Q: The starting design is a nanobody against PTS system transporter subunit IIA from Lactobacillaceae.

Target: MFIKERTDLNEVNVTTDVHTDVAVPAEKHAALGTIATILSTNRPISADELRDNLIAREDESSTGFGNGVAIPHAKVNGLTEPFVGVVTFKQPVAWDSLDGQPVSIAIVLVMPDQNGADKLHLKMLSKLARKLMDDDFIKALKDAQHDGSQMTKVLDRVL

Starting nanobody: EVQLVESGGGLVQPGGSLRLSCAASGFTLSKYYMSWVRQAPGKGLEWIGRISSRGRTKYNPSLESLVTISRDNSKNTLYLQMNSLRAEDTATYYCARHLAVVDYDSPEYFDYWGQGTTVTVSS

Modelled complex:
């Protein structure tokens, strides 16, 4: 009954993987490479594929939302369920963000490259984008920038 | 304030060509995904195509051979070139800005729309 009702509402489990205060290269593409290596660790996905797909998406338009936050996203082979990786940086990185500010918090959406995943991708991305317009949410993210368990709780409010 | 203003619509004969313009103000157009969408009389919205900040375009496959999206960053203006127009292309044409960072083509996620410009294809 419970599982059937949630399936009818198209809800899926989304795990959150948080890495705080990561030293990344000071250039956006190289930083995405470090992010891809971190987030592919202990998963059945290729770090090179994830890096290339994150960079390809970034090259279409910056994922730098503003207020120090970027939302890189990509599909990758090997996943059965989507996950969210949060990587916060020791030093801000220029990201061509909408407000011109550098990025210190990357919220990375990693999706299966499978049929039926696009609707979930759109839902997750859109919910996050709308929440990033909320100043209280931005403050909560920045307050949690150095605390992985606090960051997980902040993301649970959206996902 | 964010504004999008379409122009260039009008009456055109079948087989003709038309270029629509969308003048943007209150934001830098090239920092967003931008789309063209149309609505024929009595019909739903039909997505035409989009352009990314880097100038990469994607089109509705059914319209791909008829349309070209471009922009002029110095004028903060988006364009839709339409060729070989048919009576079925009669519609109101809108430009729309995507919600920030959202690269999906679903109109419920476009946060600003122009008022539209009407194209009538008739002999």
């Amino acid at each position: 009954m419970f599982i059937k009702e949630r399936t009818d509402l198209n809800e899926v489990n989304v795990t959150t993987d948080v890495h705080t205060d990561v030293a990344v290269p000071a250039e956006k593409h190289a930083a995405l490479g470090t992010i891809a290596t971190i987030l592919s660790t202990n998963r059945p996905i290729s770090a090179d594929e994830l890096r290339d797909n994150l960079i390809a998406r970034e090259d279409e338009s910056s994922t730098g939302f503003g207020n120090g936050v970027a939302i890189p996203h990509a599909k990758v082979n090997g996943l059965t369920e989507p996950f969210v990786g949060v990587v916060t940086f020791k030093q801000p990185v220029a990201w061509d963000s909408l407000d011109g500010q550098p990025v210190s918090i990357a919220i990375v959406l990693v999706m299966p490259d499978q049929n039926g995943a696009d609707k979930l991708h759109l839902k997750m991305l859109s919910k996050l984008a709308r929440k990033l317009m909320d100043d209280d949410f931005i403050k909560a993210l920045k307050d949690a920038q150095h605390d992985g368990s606090q960051m997980t709780k902040v993301l649970d409010r959206v996902l | 304030e964010v504004q999008l203003v379409e122009s260039g619509g009008g009456l055109v004969q079948p087989g003709g060509s038309l270029r629509l313009s969308c003048a943007a103000s209150g934001f830098t157009l090239s920092k967003y995904y931008m789309s063209w969408v149309r609505q024929a009389p009595g019909k739903g919205l039909e997505w035409i195509g989009r352009i990314s900040s880097r100038g990469r375009t994607k089109y509705n496959p059914s319209l791909e051979s008829l349309v070209t999206i471009s922009r002029d960053n110095s004028k903060n203006t988006l364009y839709l070139q339409m060729n070989s127009l048919r009576a079925e292309d009669t519609a109101t044409y809108y430009c729309a800005r995507h919600l920030a960072v959202v690269d999906y083509d679903s109109p419920e996620y476009f946060d600003y729309w122009g008022q539209g410009t009407t194209v009538t294809v008739s002999s």

With each chain numbered sequentially, not by an antibody scheme, how does the binder sit?

A: Every structure and binding effect here is a model's prediction, with no assay behind it. The binder's Tyr33 in CDR1 and Arg50, Ser52, Ser53 and Arg54 in CDR2 gather around target residues Arg57 to Ser61, where an acidic helix end runs into a loop. Binder Lys31 and Tyr32 rest on target Leu98.

In CDR3, Ala100 and Val101 meet target Phe65, and Asp103 forms a salt bridge with target Arg57. Binder Leu99, Val102, Tyr104 and Tyr109 line the target's helical stretch from Asp118 to Arg130. This design is the first baseline.

Q: In the first round, what does S52N+Y104F do to the strength of the complex?

A: It is predicted to weaken it. In the baseline, binder Ser52 hydrogen-bonds to the backbone of target Glu60, and binder Tyr104 to target His121. Asparagine is longer than serine and phenylalanine lacks the hydroxyl, so either bond could suffer. The variant cannot be placed reliably, and neither mutation can be singled out.

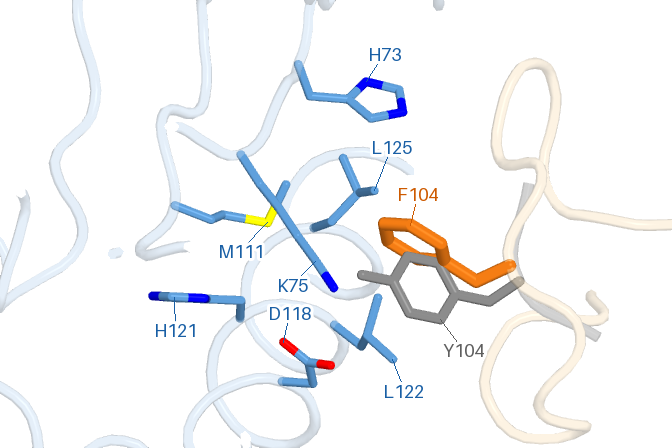
Y104F, with the old side chain gray, the new one orange and target residues, including Asp118, His121 and Leu122, blue. Throughout, dashed lines are the polar contacts of just the one model drawn; a bond that most other predictions lack is treated as absent in the text.

Q: Is the S53L+V101T variant worse at binding than the baseline?

A: Yes, it is predicted to be worse. Binder Ser53 hydrogen-bonds to target Ser61 and the Glu60 backbone, while binder Val101 nestles against target Thr63, Phe65 and Ile71. Leucine removes a hydroxyl from a polar site, and threonine brings one to a largely nonpolar site. Either could hurt, but the new pose is uncertain.

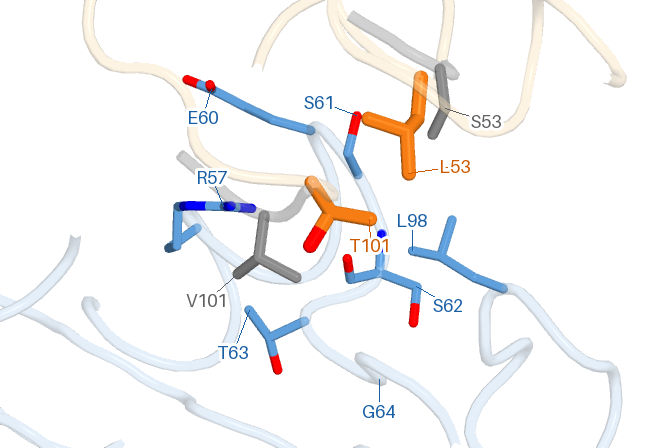
S53L+V101T laid onto the baseline pose, near target Arg57, Glu60, Ser61 and Thr63.

Q: What is your best estimate for S53M alone: does it strengthen, weaken or preserve binding?

A: Weakens, by this estimate. Methionine cannot replace the serine's hydrogen bonds to target Glu60 and Ser61, and it may be too long for the space. That is an inference, as no dependable pose emerges.

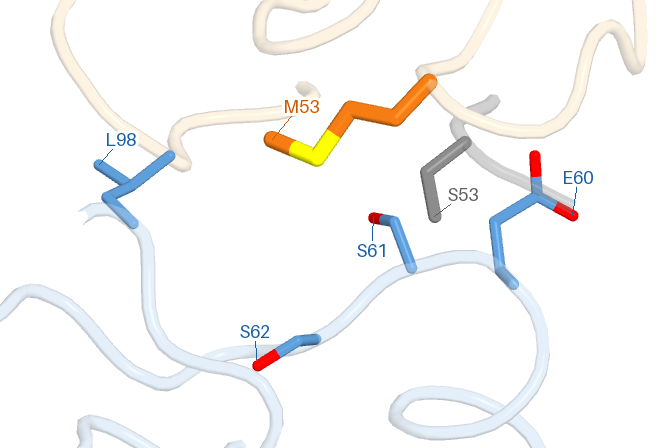
S53M beside target Glu60, Ser61 and Ser62.

Q: Evaluate S53Y: better binder, worse binder, or equivalent?

A: A worse binder, as modelled. Tyrosine has a hydroxyl, but holds it much farther out than serine does, probably too far for the same bonds to target Glu60 and Ser61. Its placement is unresolved, though bulk is a plausible problem for every replacement so far at this position.

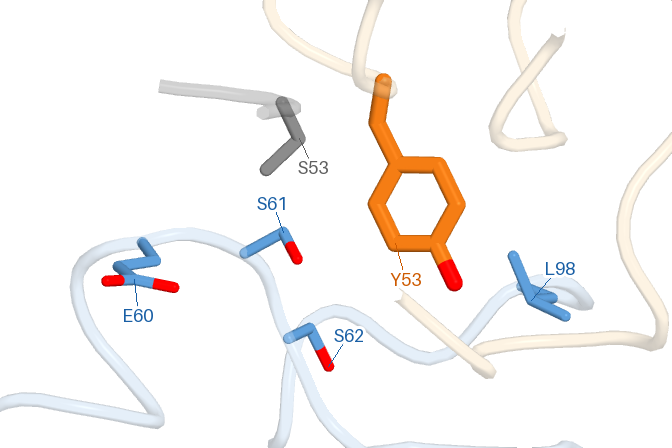
S53Y near target Glu60, Ser61 and Leu98.

Q: What does Y109G do to the strength of the complex?

A: It strengthens it greatly in the prediction, and becomes the baseline. Binder Tyr109 lies against target Leu122, Ser126 and Arg130, whereas glycine only grazes the first two. The backbone of binder Glu108 gains a hydrogen bond to target Arg130, although binder Ser52 and Ser53 give up some contact with target Glu60 and Ser61. Removing the ring may let CDR3 settle more comfortably against the helix.

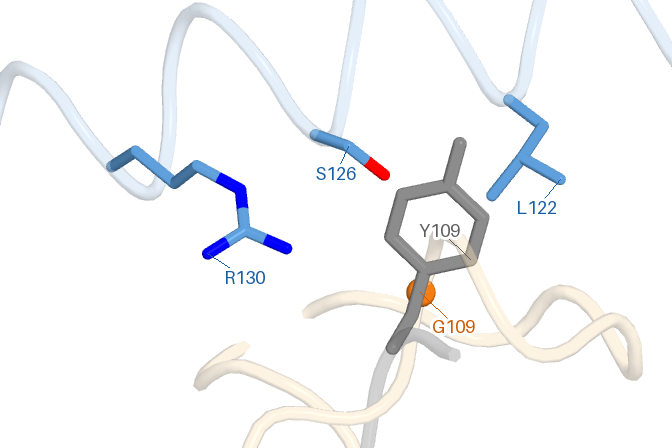
Y109G facing target Leu122, Ser126 and Arg130.

Q: Is E108W worse at binding than this new baseline?

A: Yes, far worse by prediction. Binder Glu108 touches target Leu122 as well as making that backbone bond to Arg130. A large, uncharged ring might disturb this arrangement of the loop, but there is no trustworthy pose to show it.

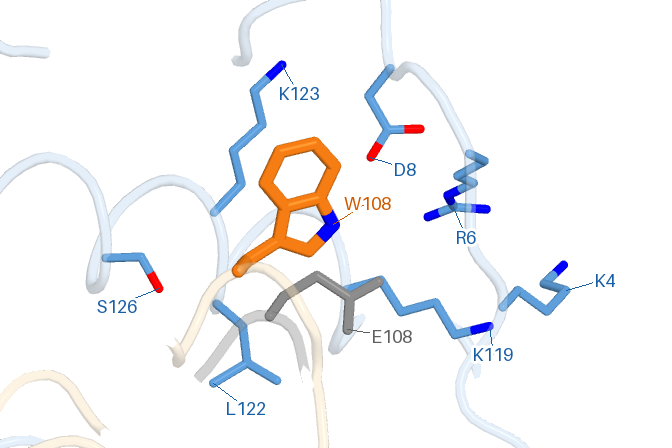
E108W near target Lys119, Leu122, Lys123 and Ser126.

Q: Would you estimate that S52T strengthens, weakens or preserves binding?

A: Weakens, by this estimate. Binder Ser52 hydrogen-bonds to the backbone of target Glu60, a residue that threonine merely brushes. Binder Lys31 and Tyr33 also lose their packing against target Leu98 and Arg57, respectively. The added methyl group may unsettle a close fit.

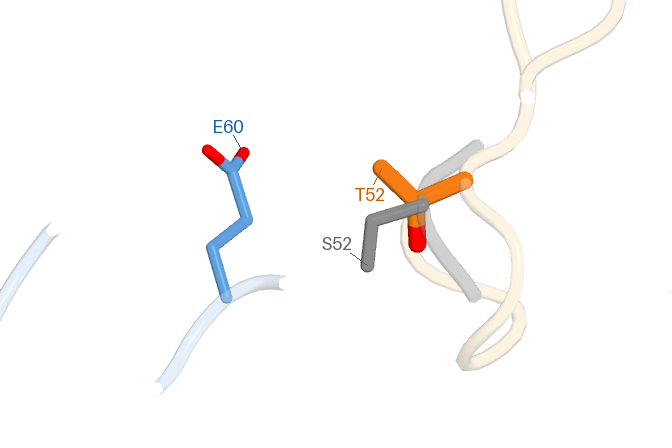
S52T beside target Glu60.

Q: Evaluate V102F: better, worse, or equivalent?

A: A worse binder, as computed. Binder Val102 contacts target Leu125, and phenylalanine extends that to Leu122 and Ser126. Binder Leu99 and Ser106 also pick up contacts with target Ala129 and Leu122, respectively. The contacts do not explain the decline, and touching more of the target need not mean fitting it better.

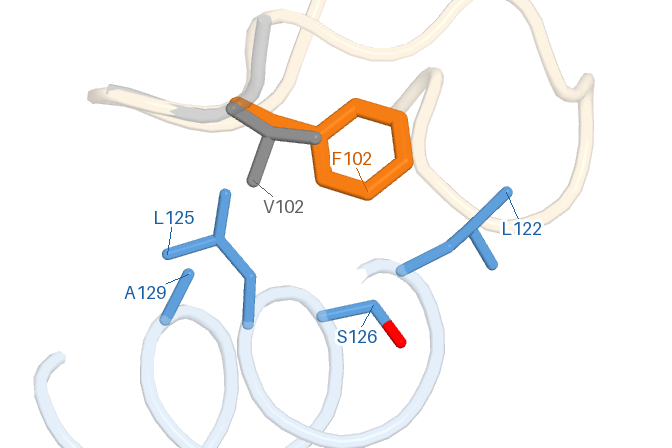
V102F against target Leu122, Leu125, Ser126 and Ala129.

Q: What does R54Y do to the strength of the complex?

A: It is predicted to strengthen it, and is carried forward. Binder Arg54 touches target Glu60 and bonds to the Asp59 backbone, but sits near the similarly positive target Lys28. Tyrosine spreads across target Asp59 to Ser62, with a backbone-to-backbone bond to Glu60 and a hydrogen bond to Asp96. Broader packing and less repulsion probably outweigh the lost bond between binder Glu108 and target Arg130.

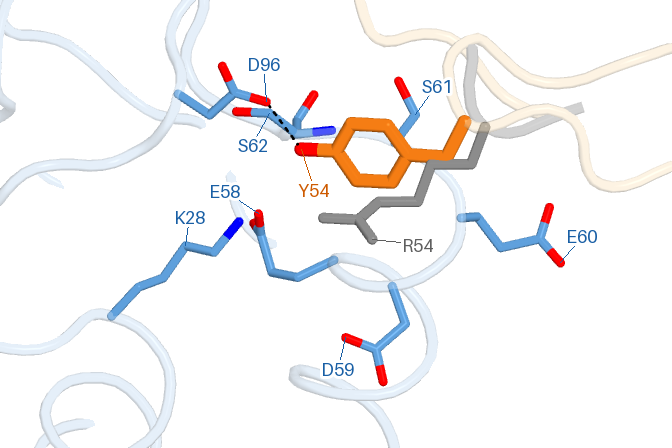
R54Y among target Lys28, Asp59 to Ser62, and Asp96.

Q: With that tyrosine in place, is S52T worse than the baseline?

A: Yes, predicted binding is worse. This time threonine keeps the serine's hydrogen bond and packing with target Glu60. However, binder Tyr54 loses contact with target Ser62, while binder Glu108 gains contact with target Leu122. In both rounds with this mutation, the branched side chain may be disturbing its neighbours.

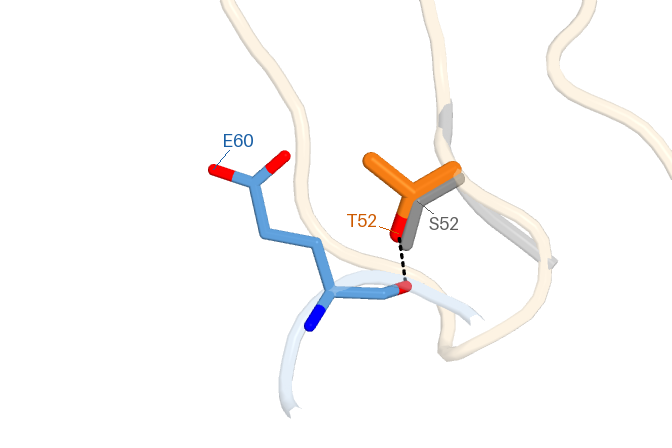
S52T with target Glu60.

Q: What is your estimate for Y33D+S53G: stronger, weaker or unchanged binding?

A: Stronger, by this estimate, and both mutations join the baseline. Binder Tyr33 leans on target Arg57 and Ser61, whereas aspartate hydrogen-bonds to Ser61. Binder position 53 gives up its own bond to that serine, as glycine makes only faint contact.

Binder Arg56 now meets target Asp59 and takes over the salt bridge to Glu60 from binder Arg50, while binder Lys31 loses its bond to the target's Leu98 backbone. Smaller side chains may permit this rearrangement, but neither mutation can be credited alone.

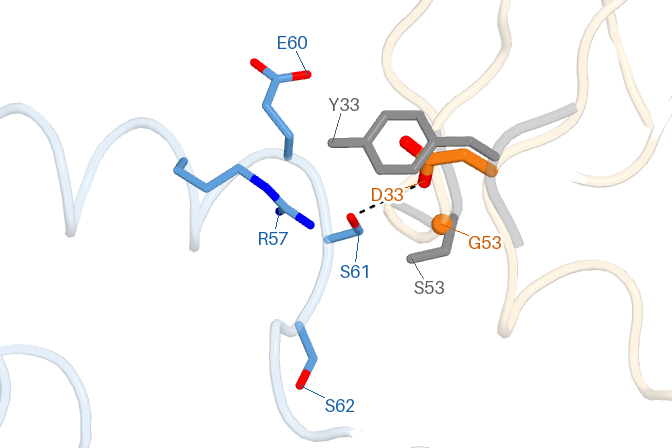
Y33D+S53G near target Arg57, Glu60, Ser61 and Ser62.

Q: Evaluate D103G: better binder, worse binder, or equivalent?

A: A far worse binder, according to the model. Binder Asp103 lies against target Arg57, forms a salt bridge with it and hydrogen-bonds to target His73. Glycine holds no lasting contact, which suggests that the carboxylate is an important anchor.

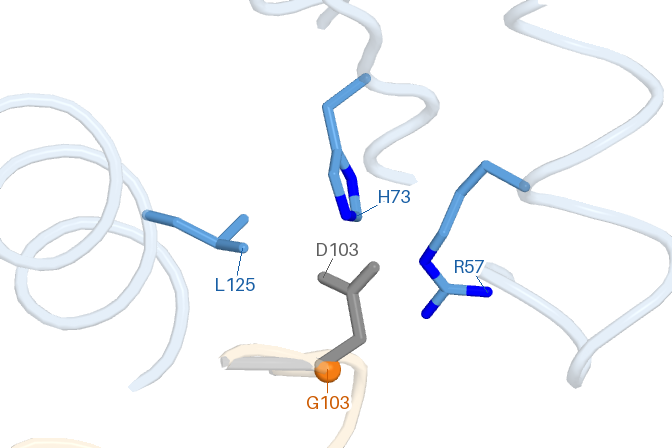
D103G near target Arg57, His73 and Leu125.

Q: What does Y54G do to the strength of the complex?

A: It is expected to weaken it sharply. Glycine retains the backbone bond to target Glu60, but loses the ring's packing and the hydrogen bond to target Asp96. Binder Ser52 and Arg56 also lose packing against target Glu60 and Asp59, respectively. The backbone bond alone appears insufficient.

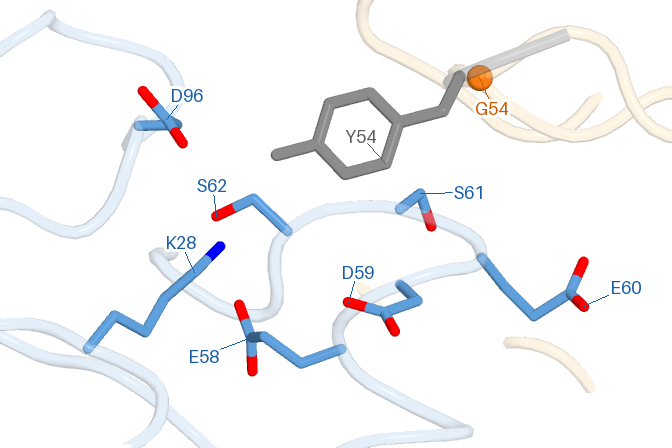
Y54G beside target Asp59 to Ser62 and Asp96.

Q: Is Y104W worse at binding than the baseline?

A: Yes, far worse in the prediction. Binder Tyr104 fits against target Asp118, His121, Leu122 and Leu125. Tryptophan, although larger, keeps only Asp118 and Leu122, so its fused rings may be the wrong shape for this face of the helix.

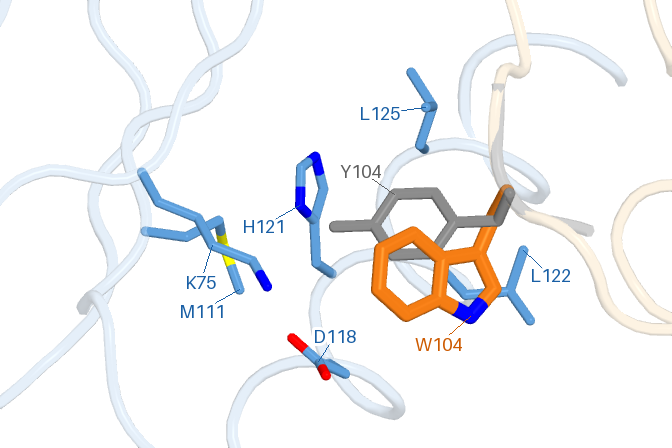
Y104W facing target Asp118, His121, Leu122 and Leu125.

Q: Would you expect Y54H to strengthen, weaken or preserve binding?

A: Weaken it greatly, by this estimate. Histidine bonds to the backbones of target Asp59 and Glu60 and rests against Glu60 and Ser61, but misses Ser62 and Asp96. Binder Arg56 loses its packing with target Asp59, though binder Lys31 regains its bond to target Leu98. The smaller ring seems to lack tyrosine's reach.

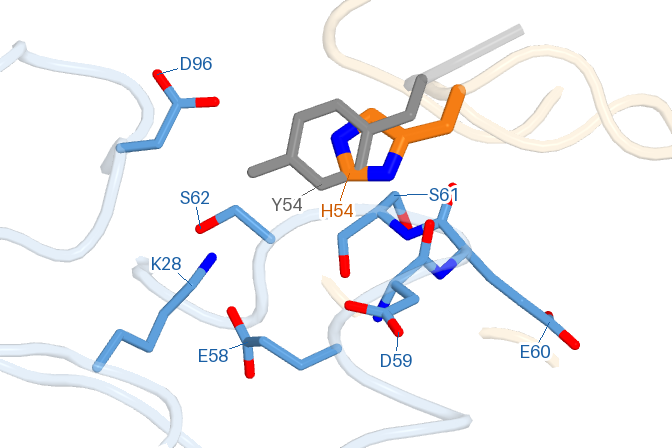
Y54H near target Asp59, Glu60, Ser61 and Asp96.

Q: Evaluate Y54W: better, worse, or equivalent?

A: A far worse binder, as modelled. Tryptophan covers the same target residues as tyrosine, yet lacks both the hydrogen bond to Asp96 and the backbone bond to Glu60. Binder Arg56 gains a bond to the target's Asp59 backbone, and binder Lys31 slips off target Leu98. The site appears to need well-placed hydrogen bonds as well as aromatic surface.

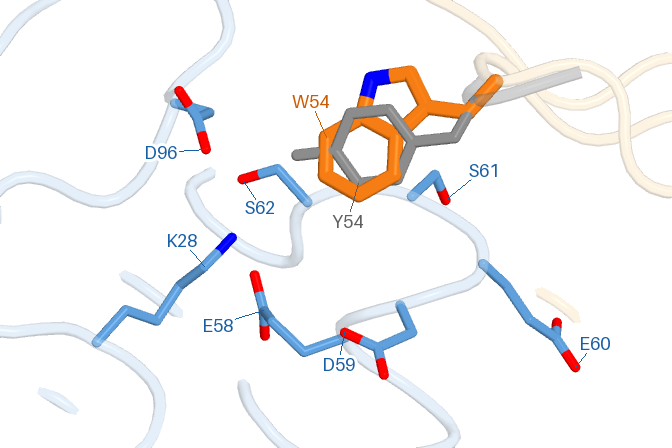
Y54W alongside target Asp59 to Ser62 and Asp96.

Q: What does Y104L do to the strength of the complex?

A: It is predicted to weaken it. Leucine keeps the tyrosine's contacts with target His121 and Leu122 but loses Asp118 and Leu125. A shorter nonpolar side chain apparently spans too little of the helix.

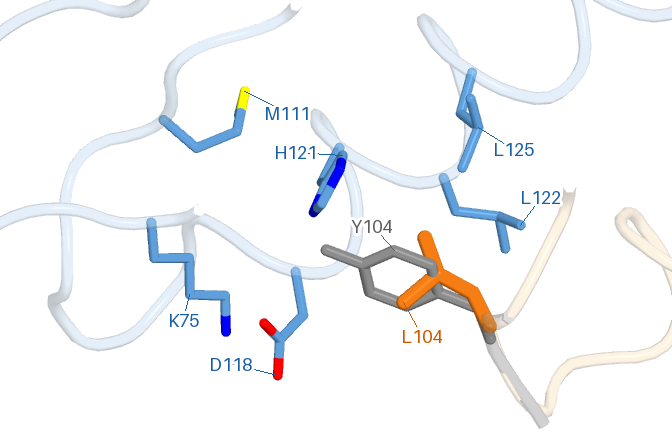
Y104L facing target Asp118, His121, Leu122 and Leu125.

Q: Which design comes out best overall?

A: The one carrying Y33D+S53G+R54Y+Y109G. It is predicted to bind far better than the start, and its interface is modelled with confidence.

Final nanobody: EVQLVESGGGLVQPGGSLRLSCAASGFTLSKYDMSWVRQAPGKGLEWIGRISGYGRTKYNPSLESLVTISRDNSKNTLYLQMNSLRAEDTATYYCARHLAVVDYDSPEGFDYWGQGTTVTVSS

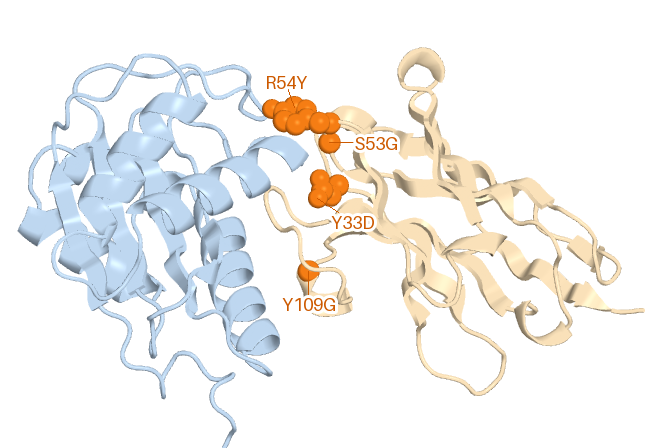
The whole final complex, with the target pale blue, the binder pale orange and the side chains that differ from the start as orange spheres.

Q: What does this target want from a binder?

A: Around the target's acidic helix end, the predictions favor binder Tyr54, whose ring covers target Asp59 to Ser62 and whose hydroxyl can reach Asp96. They prefer serine to threonine at binder position 52, and favor Asp33 and Gly53 as a pair. Binder Arg56 and Lys31 supply positive partners for target Glu60 and Asp96.

In CDR3, they favor acidic Asp103 for target Arg57 and His73, and compact Val102, aromatic Tyr104 and minimal Gly109 along the helix bearing target Leu122. Binder Ala100 and Val101 cover the nonpolar patch at target Phe65, though neither is varied alone.

The predictions argue against bulky replacements at binder positions 53, 102 and 108, against stripping away Asp103, and against treating other rings as interchangeable with tyrosine at 54 or 104.